Biochemist: The target is the probable chemoreceptor glutamine deamidase CheD, from Bacillota.

Target sequence: MTSIETTVVKVGIADLKIIQFPQLIRTSGLGSCVGTVIYDDKKEIAGLSHVLLPYSQQGKQANTNPYKYADTAISYLYNELLKRGANQSSLKAKLAGGAQMFQLRTGSDLMRIGPRNVESVELALAEFGIPIVSKDVGGNLGRTIEFDPRSKLLAVRKINQEVIMI

Starting antibody Fv: VH: EVQLVESGGGLVQPGGSLRLSCAASGYTFGGFILHWVRQAPGKGLEWVGMIVFLTGLSRFNPNFKDRFTISADTSKNTAYLQMNSLRAEDTAVYYCATPANKSGRRDYWGQGTLVTVSS VL: DIQMTQSPSSLSASVGDRVTITCKSSQSIFYDIHGKFRLAWYQQKPGKAPKLLIYWASDRASGVPSRFSGSGSGTDFTLTISSLQPEDFATYYCQQRWNYRVTFGQGTKVEIK

This is the structural model for those sequences.
């Protein structure tokens, strides 16, 4: 590579990836899902997790895709960043998503996946001592997010709204 | 080095209330989980609940669901356990602890504060 | 909730003995994708706060002597003291924290014979 070219690494639902400058990292489709960026505040390395469900399941499908659940995905992302040279004391997080897209009149608790995803991501980050610097969570709108590991800014796009930087 | 100090224990009548404090030193703010754990005389350890300092997010042992709450004041680096409607069975030493959350190599416990619920 | 059952509830042993304490969970404890379980072992002496010995089922905490070891997976976990020392007479607890809810075993008291 003879020049600095920006490439955008895309992360799908129930997946995660790690990038370094000059790459950007993006995920879309954050309805009730939560996009979590963990980055090194002193280096230009970051990872993004797109979690679908809050807690892993025992003796079932939990081990078929650990990136699907907040508790296992955040643990993996933390350890992989350290293996790739991130400093534990420099790790920071930013997150977005966790919308409640529909409220049933009958009040089914199963339809509150968004808030529970946010809760589990926050618990997992707290377990590893990773501070949350900014977040844009909840509400009723889907989000697309993109992170720049040099500027440390997370762009958040909601339908019919201006992009905000957090 | 991290130090945790519980305070606010004492004698209280059944039906009464008491607030315990856990003052932490040697921490940087944010990101930490703090647990309350109790031990009745001659009994084992029982988890009461936890709080994430920065966010105020908490979880409780269901056995305490409507009587106890956990809060934190980050400006004072202190967590609180509010205990209401106390019963004789709540007599215990109450510890605060921070789990070994950064790599898992050690945790920190206070020395405990005694709560006695008796008439 | 996950219940943790320790065996035995108490035991008597002499200095130099090999001691084994077991802890069984009521359901499989989910492991981290790095092959770790959220299970810990604590030592407690009378009038003192608990002290962490083992975390993630098998990893020794800082400053813990090498005679302490942990093993196991799934539902069955073991703490082993390879050569019991006078300072090891204490009560031992296992602890799980799967799904960020904490449960302790009932404890195992290790007494001098």
């Amino acid at each position: 590579m003879t020049s600095i070219e920006t490439t955008v690494v895309k992360v799908g639902i129930a997946d995660l990836k790690i990038i370094q400058f000059p790459q950007l990292i993006r995920t879309s489709g954050l309805g009730s899902c939560v996009g979590t960026v963990i980055y090194d505040d002193k280096k230009e390395i970051a990872g993004l997790s797109h979690v679908l469900l809050p807690y892993s399941q025992q003796g079932k499908q939990a081990n078929t895709n650990p990136y699907k659940y907040a508790d296992t995905a955040i643990s993996y992302l933390y350890n992989e960043l350290l293996k790739r040279g991130a400093n534990q004391s420099s790790l920071k997080a930013k997150l977005a998503g966790g919308a409640q897209m529909f409220q049933l009149r009958t009040g089914s608790d199963l339809m509150r996946i968004g808030p529970r995803n946010v809760e589990s991501v926050e618990l997992a980050l707290a377990e590893f001592g990773i501070p949350i610097v900014s977040k844009d969570v909840g509400g009723n709108l889907g989000r697309t997010i993109e992170f720049d590991p040099r500027s440390k800014l997370l762009a958040v796009r909601k339908i019919n709204q201006e992009v905000i930087m957090i | 080095e991290v130090q945790l100090v519980e305070s606010g224990g004492g004698l209280v009548q059944p039906g009464g209330s008491l607030r315990l404090s856990c003052a932490a030193s040697g921490y940087t703010f944010g990101g930490f989980i703090l647990h309350w754990v109790r031990q009745a005389p001659g009994k084992g350890l029982e988890w009461v609940g936890m709080i994430v300092f920065l966010t105020g997010l908490s979880r409780f042992n269901p056995n305490f669901k409507d009587r106890f709450t956990i809060s934190a004041d980050t400006s004072k680096n202190t967590a609180y356990l509010q205990m209401n409607s106390l019963r004789a069975e709540d007599t215990a030493v109450y510890y605060c602890a921070t789990p070994a959350n950064k790599s898992g190599r050690r945790d920190y416990w206070g020395q405990g504060t005694l709560v006695t619920v008796s008439s | 909730d996950i219940q943790m059952t320790q065996s035995p509830s108490s035991l008597s042993a002499s200095v130099g003995d090999r001691v084994t304490i077991t802890c069984k969970s009521s359901q499989s404890i989910f492991y981290d994708i790095h092959g770790k379980f959220r299970l810990a072992w604590y030592q407690q002496k009378p009038g003192k706060a608990p002290k962490l010995l083992i975390y993630w089922a098998s990893d020794r905490a800082s400053g813990v002597p090498s005679r302490f070891s942990g093993s196991g997976s799934g539902t069955d976990f073991t703490l082993t003291i390879s050569s019991l020392q006078p300072e090891d007479f204490a009560t031992y607890y296992c602890q799980q924290r799967w799904n960020y809810r904490v449960t302790f075993g009932q404890g195992t008291k290790v007494e001098i014979k």

Structural biologist: Every structure here is predicted, and every verdict on binding is computed from those structures rather than measured.

Biochemist: Numbering each chain sequentially, what comes of mutating VH glycine 31 to phenylalanine and VL arginine 97 to asparagine?

Structural biologist: The pair is predicted to be neutral, so the starting design remains the current lead. The new ring rests against CheD Pro131, while VL position 97 gives up a faint contact with CheD Glu127.

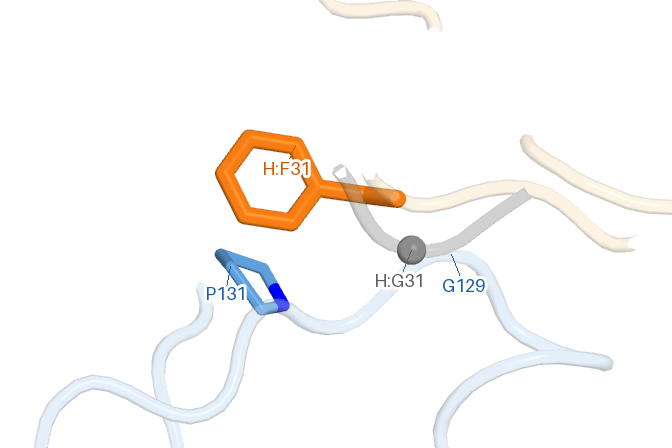
VH glycine 31 to phenylalanine near CheD Gly129 and Pro131, with the old residue gray, the new orange and the target blue. The close-ups each come from a single predicted structure, whose polar contacts are dashed; the text counts only contacts that most of the models share.

Biochemist: What about VL phenylalanine 30 to tryptophan and histidine 34 to aspartate?

Structural biologist: That is a large predicted loss. The phenylalanine lay against CheD Ser56 and Thr72, and the histidine met CheD Tyr76 and hydrogen-bonded to Asn79. The candidate cannot be placed reliably, so its new contacts are unknown.

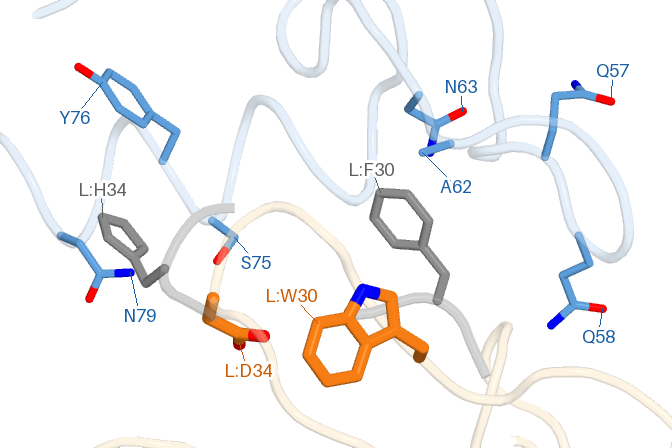
VL phenylalanine 30 to tryptophan and histidine 34 to aspartate, with CheD Gln58, Tyr76 and Asn79.

Biochemist: And VH isoleucine 33 to arginine with leucine 54 to methionine?

Structural biologist: It underperforms in silico. Arginine keeps the contact with CheD Ala126 and adds a salt bridge to Glu127, but VL Tyr100 loses its hydrogen bond to that glutamate, perhaps through competition. VH position 54 stays unengaged.

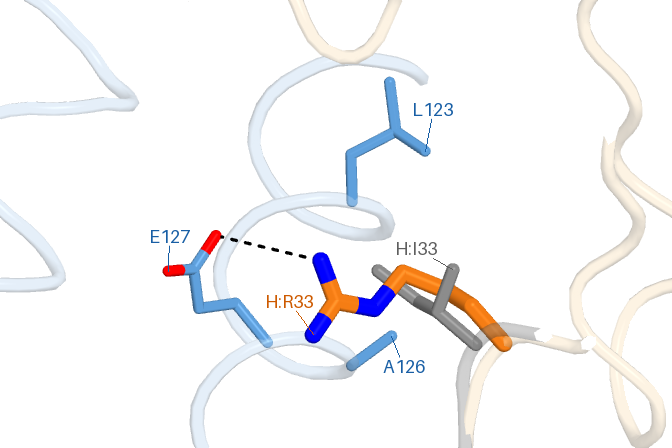
VH isoleucine 33 to arginine, with CheD Ala126 and Glu127.

Biochemist: VH leucine 54 to glutamate and serine 103 to arginine?

Structural biologist: A predicted gain makes this the current lead. Where leucine had no stable partner, glutamate hydrogen-bonds to the CheD Ile132 backbone, plausibly because a carboxylate can accept from an amide. VH position 103 still only grazes CheD Gln88.

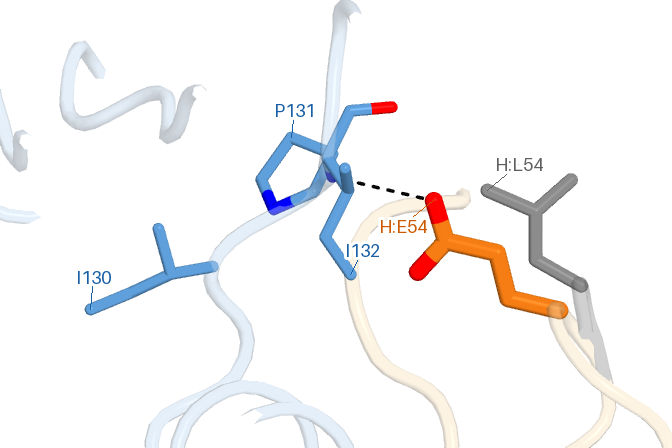
VH leucine 54 to glutamate, with CheD Pro131 and Ile132.

Biochemist: How do VH glycine 30 to serine and glycine 31 to asparagine fare?

Structural biologist: They are favored by the calculation, and both carry forward. Asparagine turns a glancing contact into packing against CheD Ala126 and Ile130, and hydrogen-bonds to the latter's backbone. This loop seems to suit polar partners. The serine merely brushes CheD Pro131.

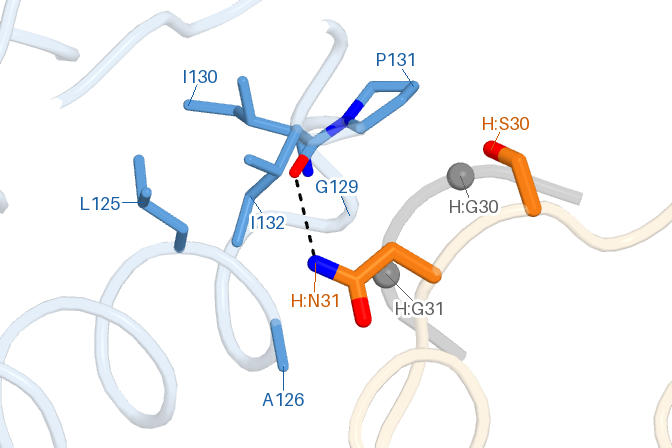
VH glycine 30 to serine and glycine 31 to asparagine, with CheD Ala126, Ile130 and Pro131.

Biochemist: Suppose VH threonine 55 goes to lysine, VH arginine 59 to serine and VL tyrosine 100 to lysine?

Structural biologist: That is predicted to be severely damaging. Serine loses arginine's salt bridge to CheD Glu119 and hydrogen bond to Tyr55. VL Lys100 keeps CheD Leu123 but drops the ring's contacts with Tyr55 and Glu127, while VH position 55 still meets CheD Glu122. The blame cannot be apportioned.

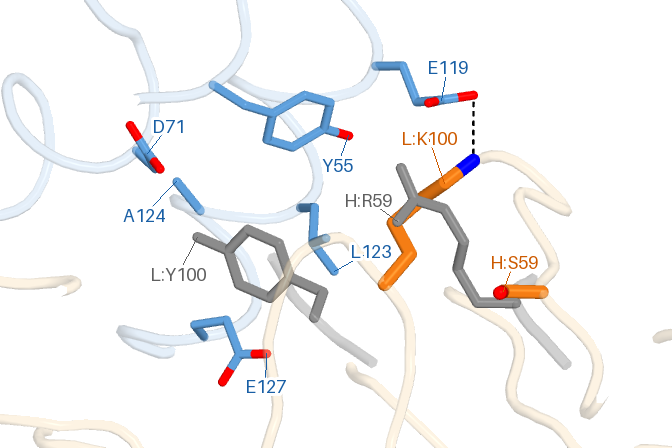
VL tyrosine 100 to lysine and VH arginine 59 to serine, with CheD Tyr55, Glu119, Leu123 and Glu127.

Biochemist: VH phenylalanine 32 to tyrosine, with VL tyrosine 31 to leucine?

Structural biologist: The pair is predicted to be tolerated, leaving the current lead unchanged. Either VH ring skims CheD Ala126. Leucine loses tyrosine's hydrogen bond to the CheD Asp71 backbone and loosens against Thr72 and Ser75, at no evident net cost.

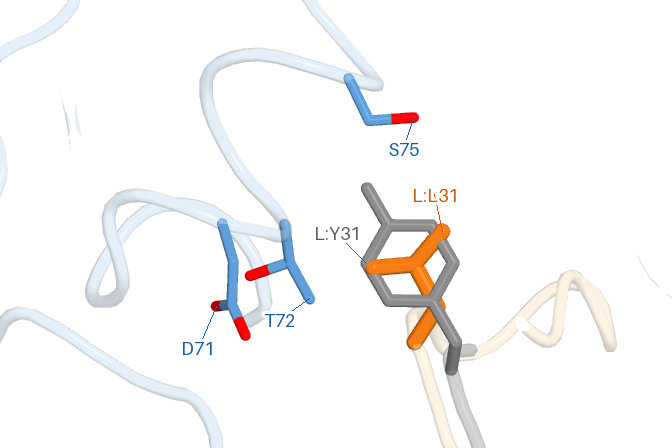
VL tyrosine 31 to leucine, with CheD Asp71, Thr72 and Ser75.

Biochemist: And VH threonine 55 to serine plus VL isoleucine 33 to leucine?

Structural biologist: The calculation is indifferent, so neither is kept. The smaller serine loosens contact with CheD Glu122, while leucine retains CheD Pro66 and Tyr76 and adds Tyr67.

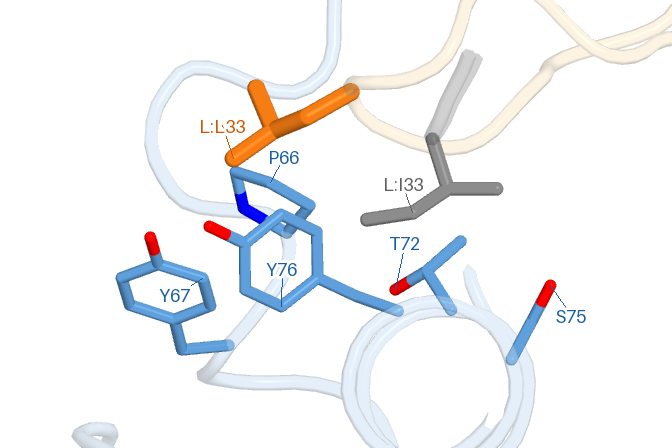
VL isoleucine 33 to leucine, with CheD Pro66, Tyr67 and Tyr76.

Biochemist: What of VH asparagine 31 to serine and VL aspartate 32 to glycine?

Structural biologist: This candidate is disfavored by the calculation. Serine touches CheD Pro131 but loses the bond to the Ile130 backbone, perhaps for lack of reach. VL position 32 has no lasting contact either way, though glycine could loosen its loop.

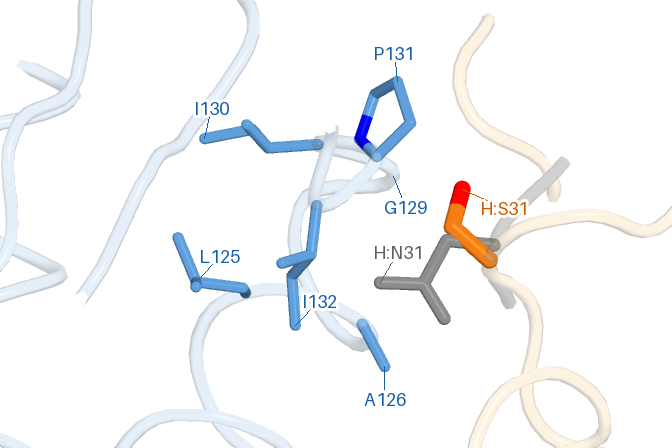
VH asparagine 31 to serine, with CheD Ala126, Ile130 and Pro131.

Biochemist: In VL, tryptophan 98 to phenylalanine, asparagine 99 to aspartate and valine 102 to leucine?

Structural biologist: The trio outperforms in silico and becomes the current lead. Phenylalanine keeps CheD Gln58 but releases Ser56 and Gln57, aspartate leaves CheD Tyr55, and VL position 102 stays unengaged. The gain may be indirect: the Fv shifts, bringing VH Lys102 into a backbone-to-backbone hydrogen bond with CheD Glu127, and VH Arg103 against CheD Phe128.

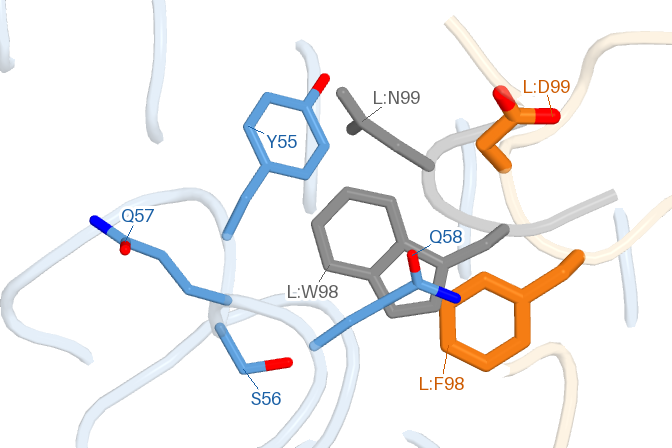
VL tryptophan 98 to phenylalanine and asparagine 99 to aspartate, with CheD Tyr55 and Gln58.

Biochemist: VH glutamate 54 to isoleucine and VL serine 28 to tyrosine?

Structural biologist: Together they are predicted to be deleterious. Isoleucine's nonpolar side chain cannot keep the hydrogen bond to CheD Ile132, and VL position 28 loses its backbone bond to CheD Gln58. The Fv also moves, pulling VH Lys102 off CheD Glu127.

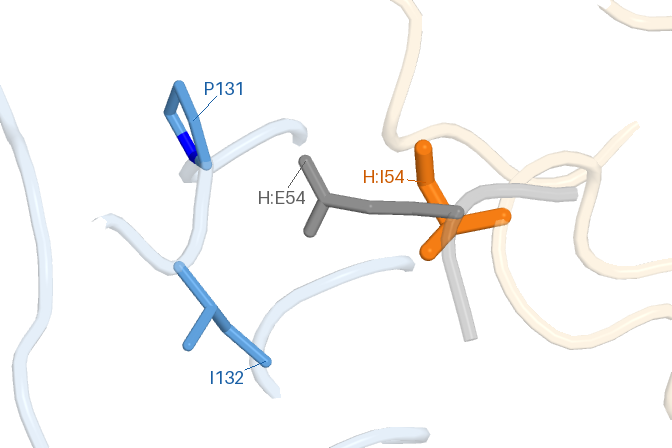
VH glutamate 54 to isoleucine, with CheD Pro131 and Ile132.

Biochemist: How about VL aspartate 32 to tyrosine and isoleucine 33 to valine?

Structural biologist: This is predicted to be advantageous and takes over as the current lead. Aspartate hardly reached CheD Gln61, whereas tyrosine lies against CheD Ala62, Pro66 and Thr72, a patch that seems to suit a broad ring. Valine keeps CheD Thr72 and Tyr76 and adds Ser75.

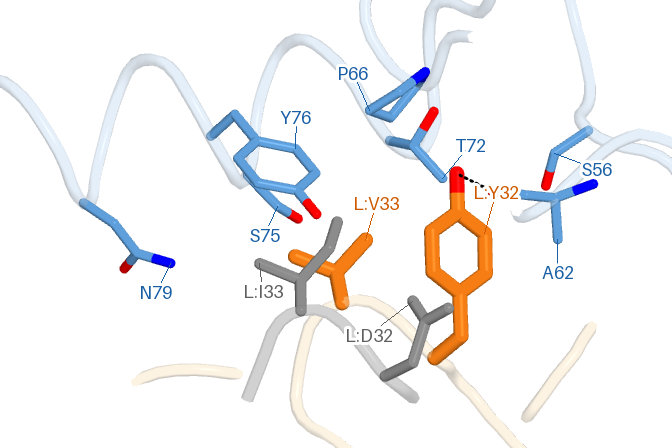
VL aspartate 32 to tyrosine and isoleucine 33 to valine, with CheD Ala62, Pro66, Thr72 and Tyr76.

Biochemist: VH arginine 106 to proline, with VL phenylalanine 37 to asparagine?

Structural biologist: The result is a predicted loss. Neither position engages CheD before or after, so contacts do not explain it.

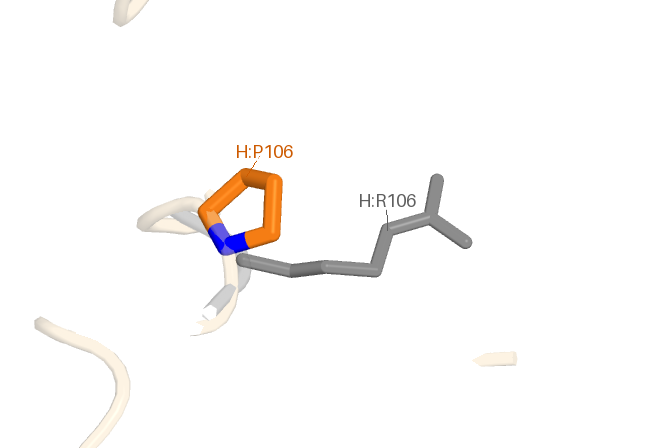
VH arginine 106 to proline, the old binder overlaid on the new pose, with no CheD residue close enough to draw.

Biochemist: And VH leucine 57 to valine with VL histidine 34 to aspartate?

Structural biologist: The calculation disfavors it. Valine, like leucine, meets CheD Glu119 and Leu123, and VL position 34 remains peripheral. Elsewhere, VL Arg38 loses its salt bridge to CheD Glu127, which may matter.

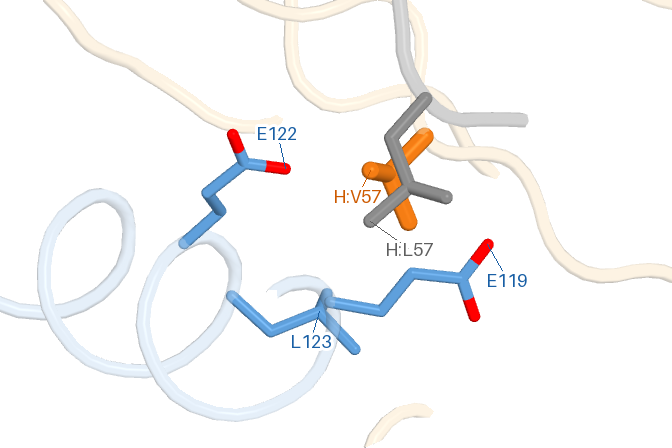
VH leucine 57 to valine, with CheD Glu119 and Leu123.

Biochemist: What if VH leucine 57 to valine accompanies VH proline 99 to leucine?

Structural biologist: That also underperforms in silico. Valine keeps the same partners, and neither residue at VH 99 engages CheD. VH Lys102 loses its backbone bond to CheD Glu127, so the proline may help shape that loop.

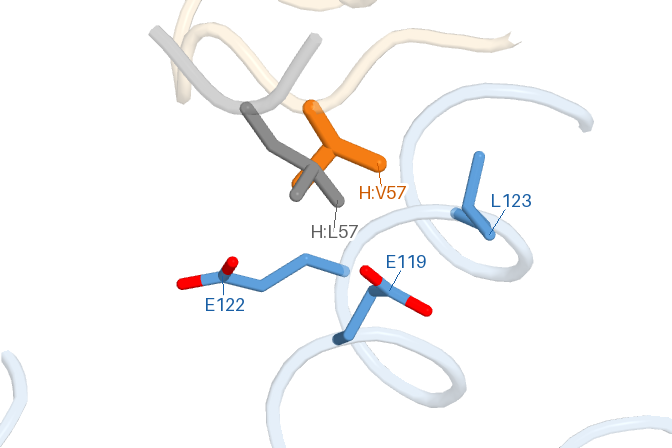
VH leucine 57 to valine, beside CheD Glu119, Glu122 and Leu123.

Biochemist: Or VH leucine 57 to valine with VL arginine 97 to lysine?

Structural biologist: Again there is a predicted loss. Valine's partners are unchanged, and lysine forms a salt bridge to CheD Glu127 that arginine lacked. However, VH Lys102 loses its bond to that glutamate, and VH Arg103 its packing against CheD Phe128.

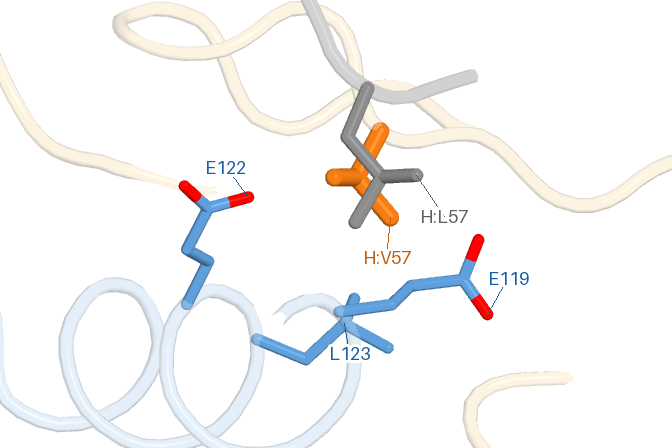
VH leucine 57 to valine, near CheD Glu119 and Leu123.

Biochemist: VH serine 58 to threonine and arginine 106 to proline?

Structural biologist: These mutations are predicted to be damaging together. Neither site contacts CheD steadily, before or after, yet VH Lys102 and Arg103 lose contacts with CheD Glu127 and Phe128. Proline may distort their loop.

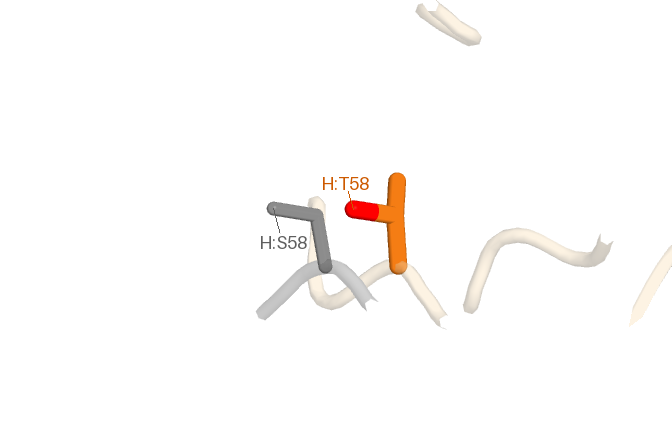
VH serine 58 to threonine, with no CheD residue close enough to draw.

Biochemist: Which candidate is best overall?

Structural biologist: The current lead, a large predicted gain over the start, with a confidently modelled interface. It carries VH Ser30, Asn31, Glu54 and Arg103, and VL Tyr32, Val33, Phe98, Asp99 and Leu102.

Its sequence: VH: EVQLVESGGGLVQPGGSLRLSCAASGYTFSNFILHWVRQAPGKGLEWVGMIVFETGLSRFNPNFKDRFTISADTSKNTAYLQMNSLRAEDTAVYYCATPANKRGRRDYWGQGTLVTVSS VL: DIQMTQSPSSLSASVGDRVTITCKSSQSIFYYVHGKFRLAWYQQKPGKAPKLLIYWASDRASGVPSRFSGSGSGTDFTLTISSLQPEDFATYYCQQRFDYRLTFGQGTKVEIK

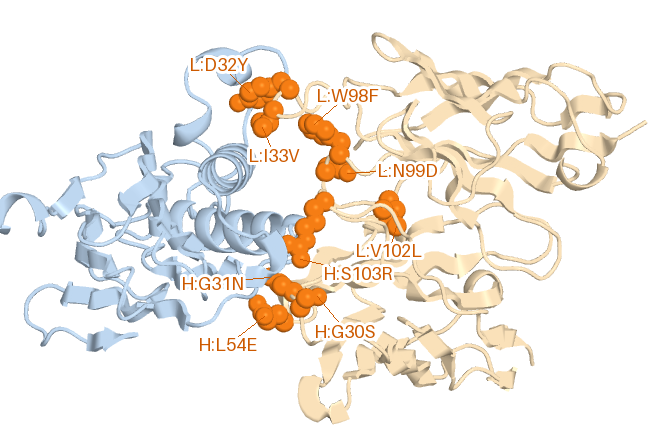
The final complex, with CheD pale blue, the Fv pale orange and side chains that differ from the start as orange spheres.

Biochemist: So what does CheD want from a binder?

Structural biologist: Mutations come in groups, so individual roles are inferred. The predictions favor polar partners for CheD's backbone: VH Asn31 at Ile130, VH Glu54 at Ile132, and VH Lys102 and Arg103 along Glu127 and Phe128. They favor aromatic rings at VL 32, against CheD Pro66, and VL 100, against CheD Leu123, with aliphatic side chains at VH 33 and VL 33. Arginines at VH 59 and VL 38 pair with CheD Glu119 and Glu127, respectively.

They disfavor replacing VH Arg59 and VL Tyr100 together, and candidates that add a salt bridge to CheD Glu127 while losing an existing hydrogen bond there. Every candidate with VH Val57, VH Pro106 or VL Asp34 also underperforms in silico, so those are best avoided, even where local contacts look intact.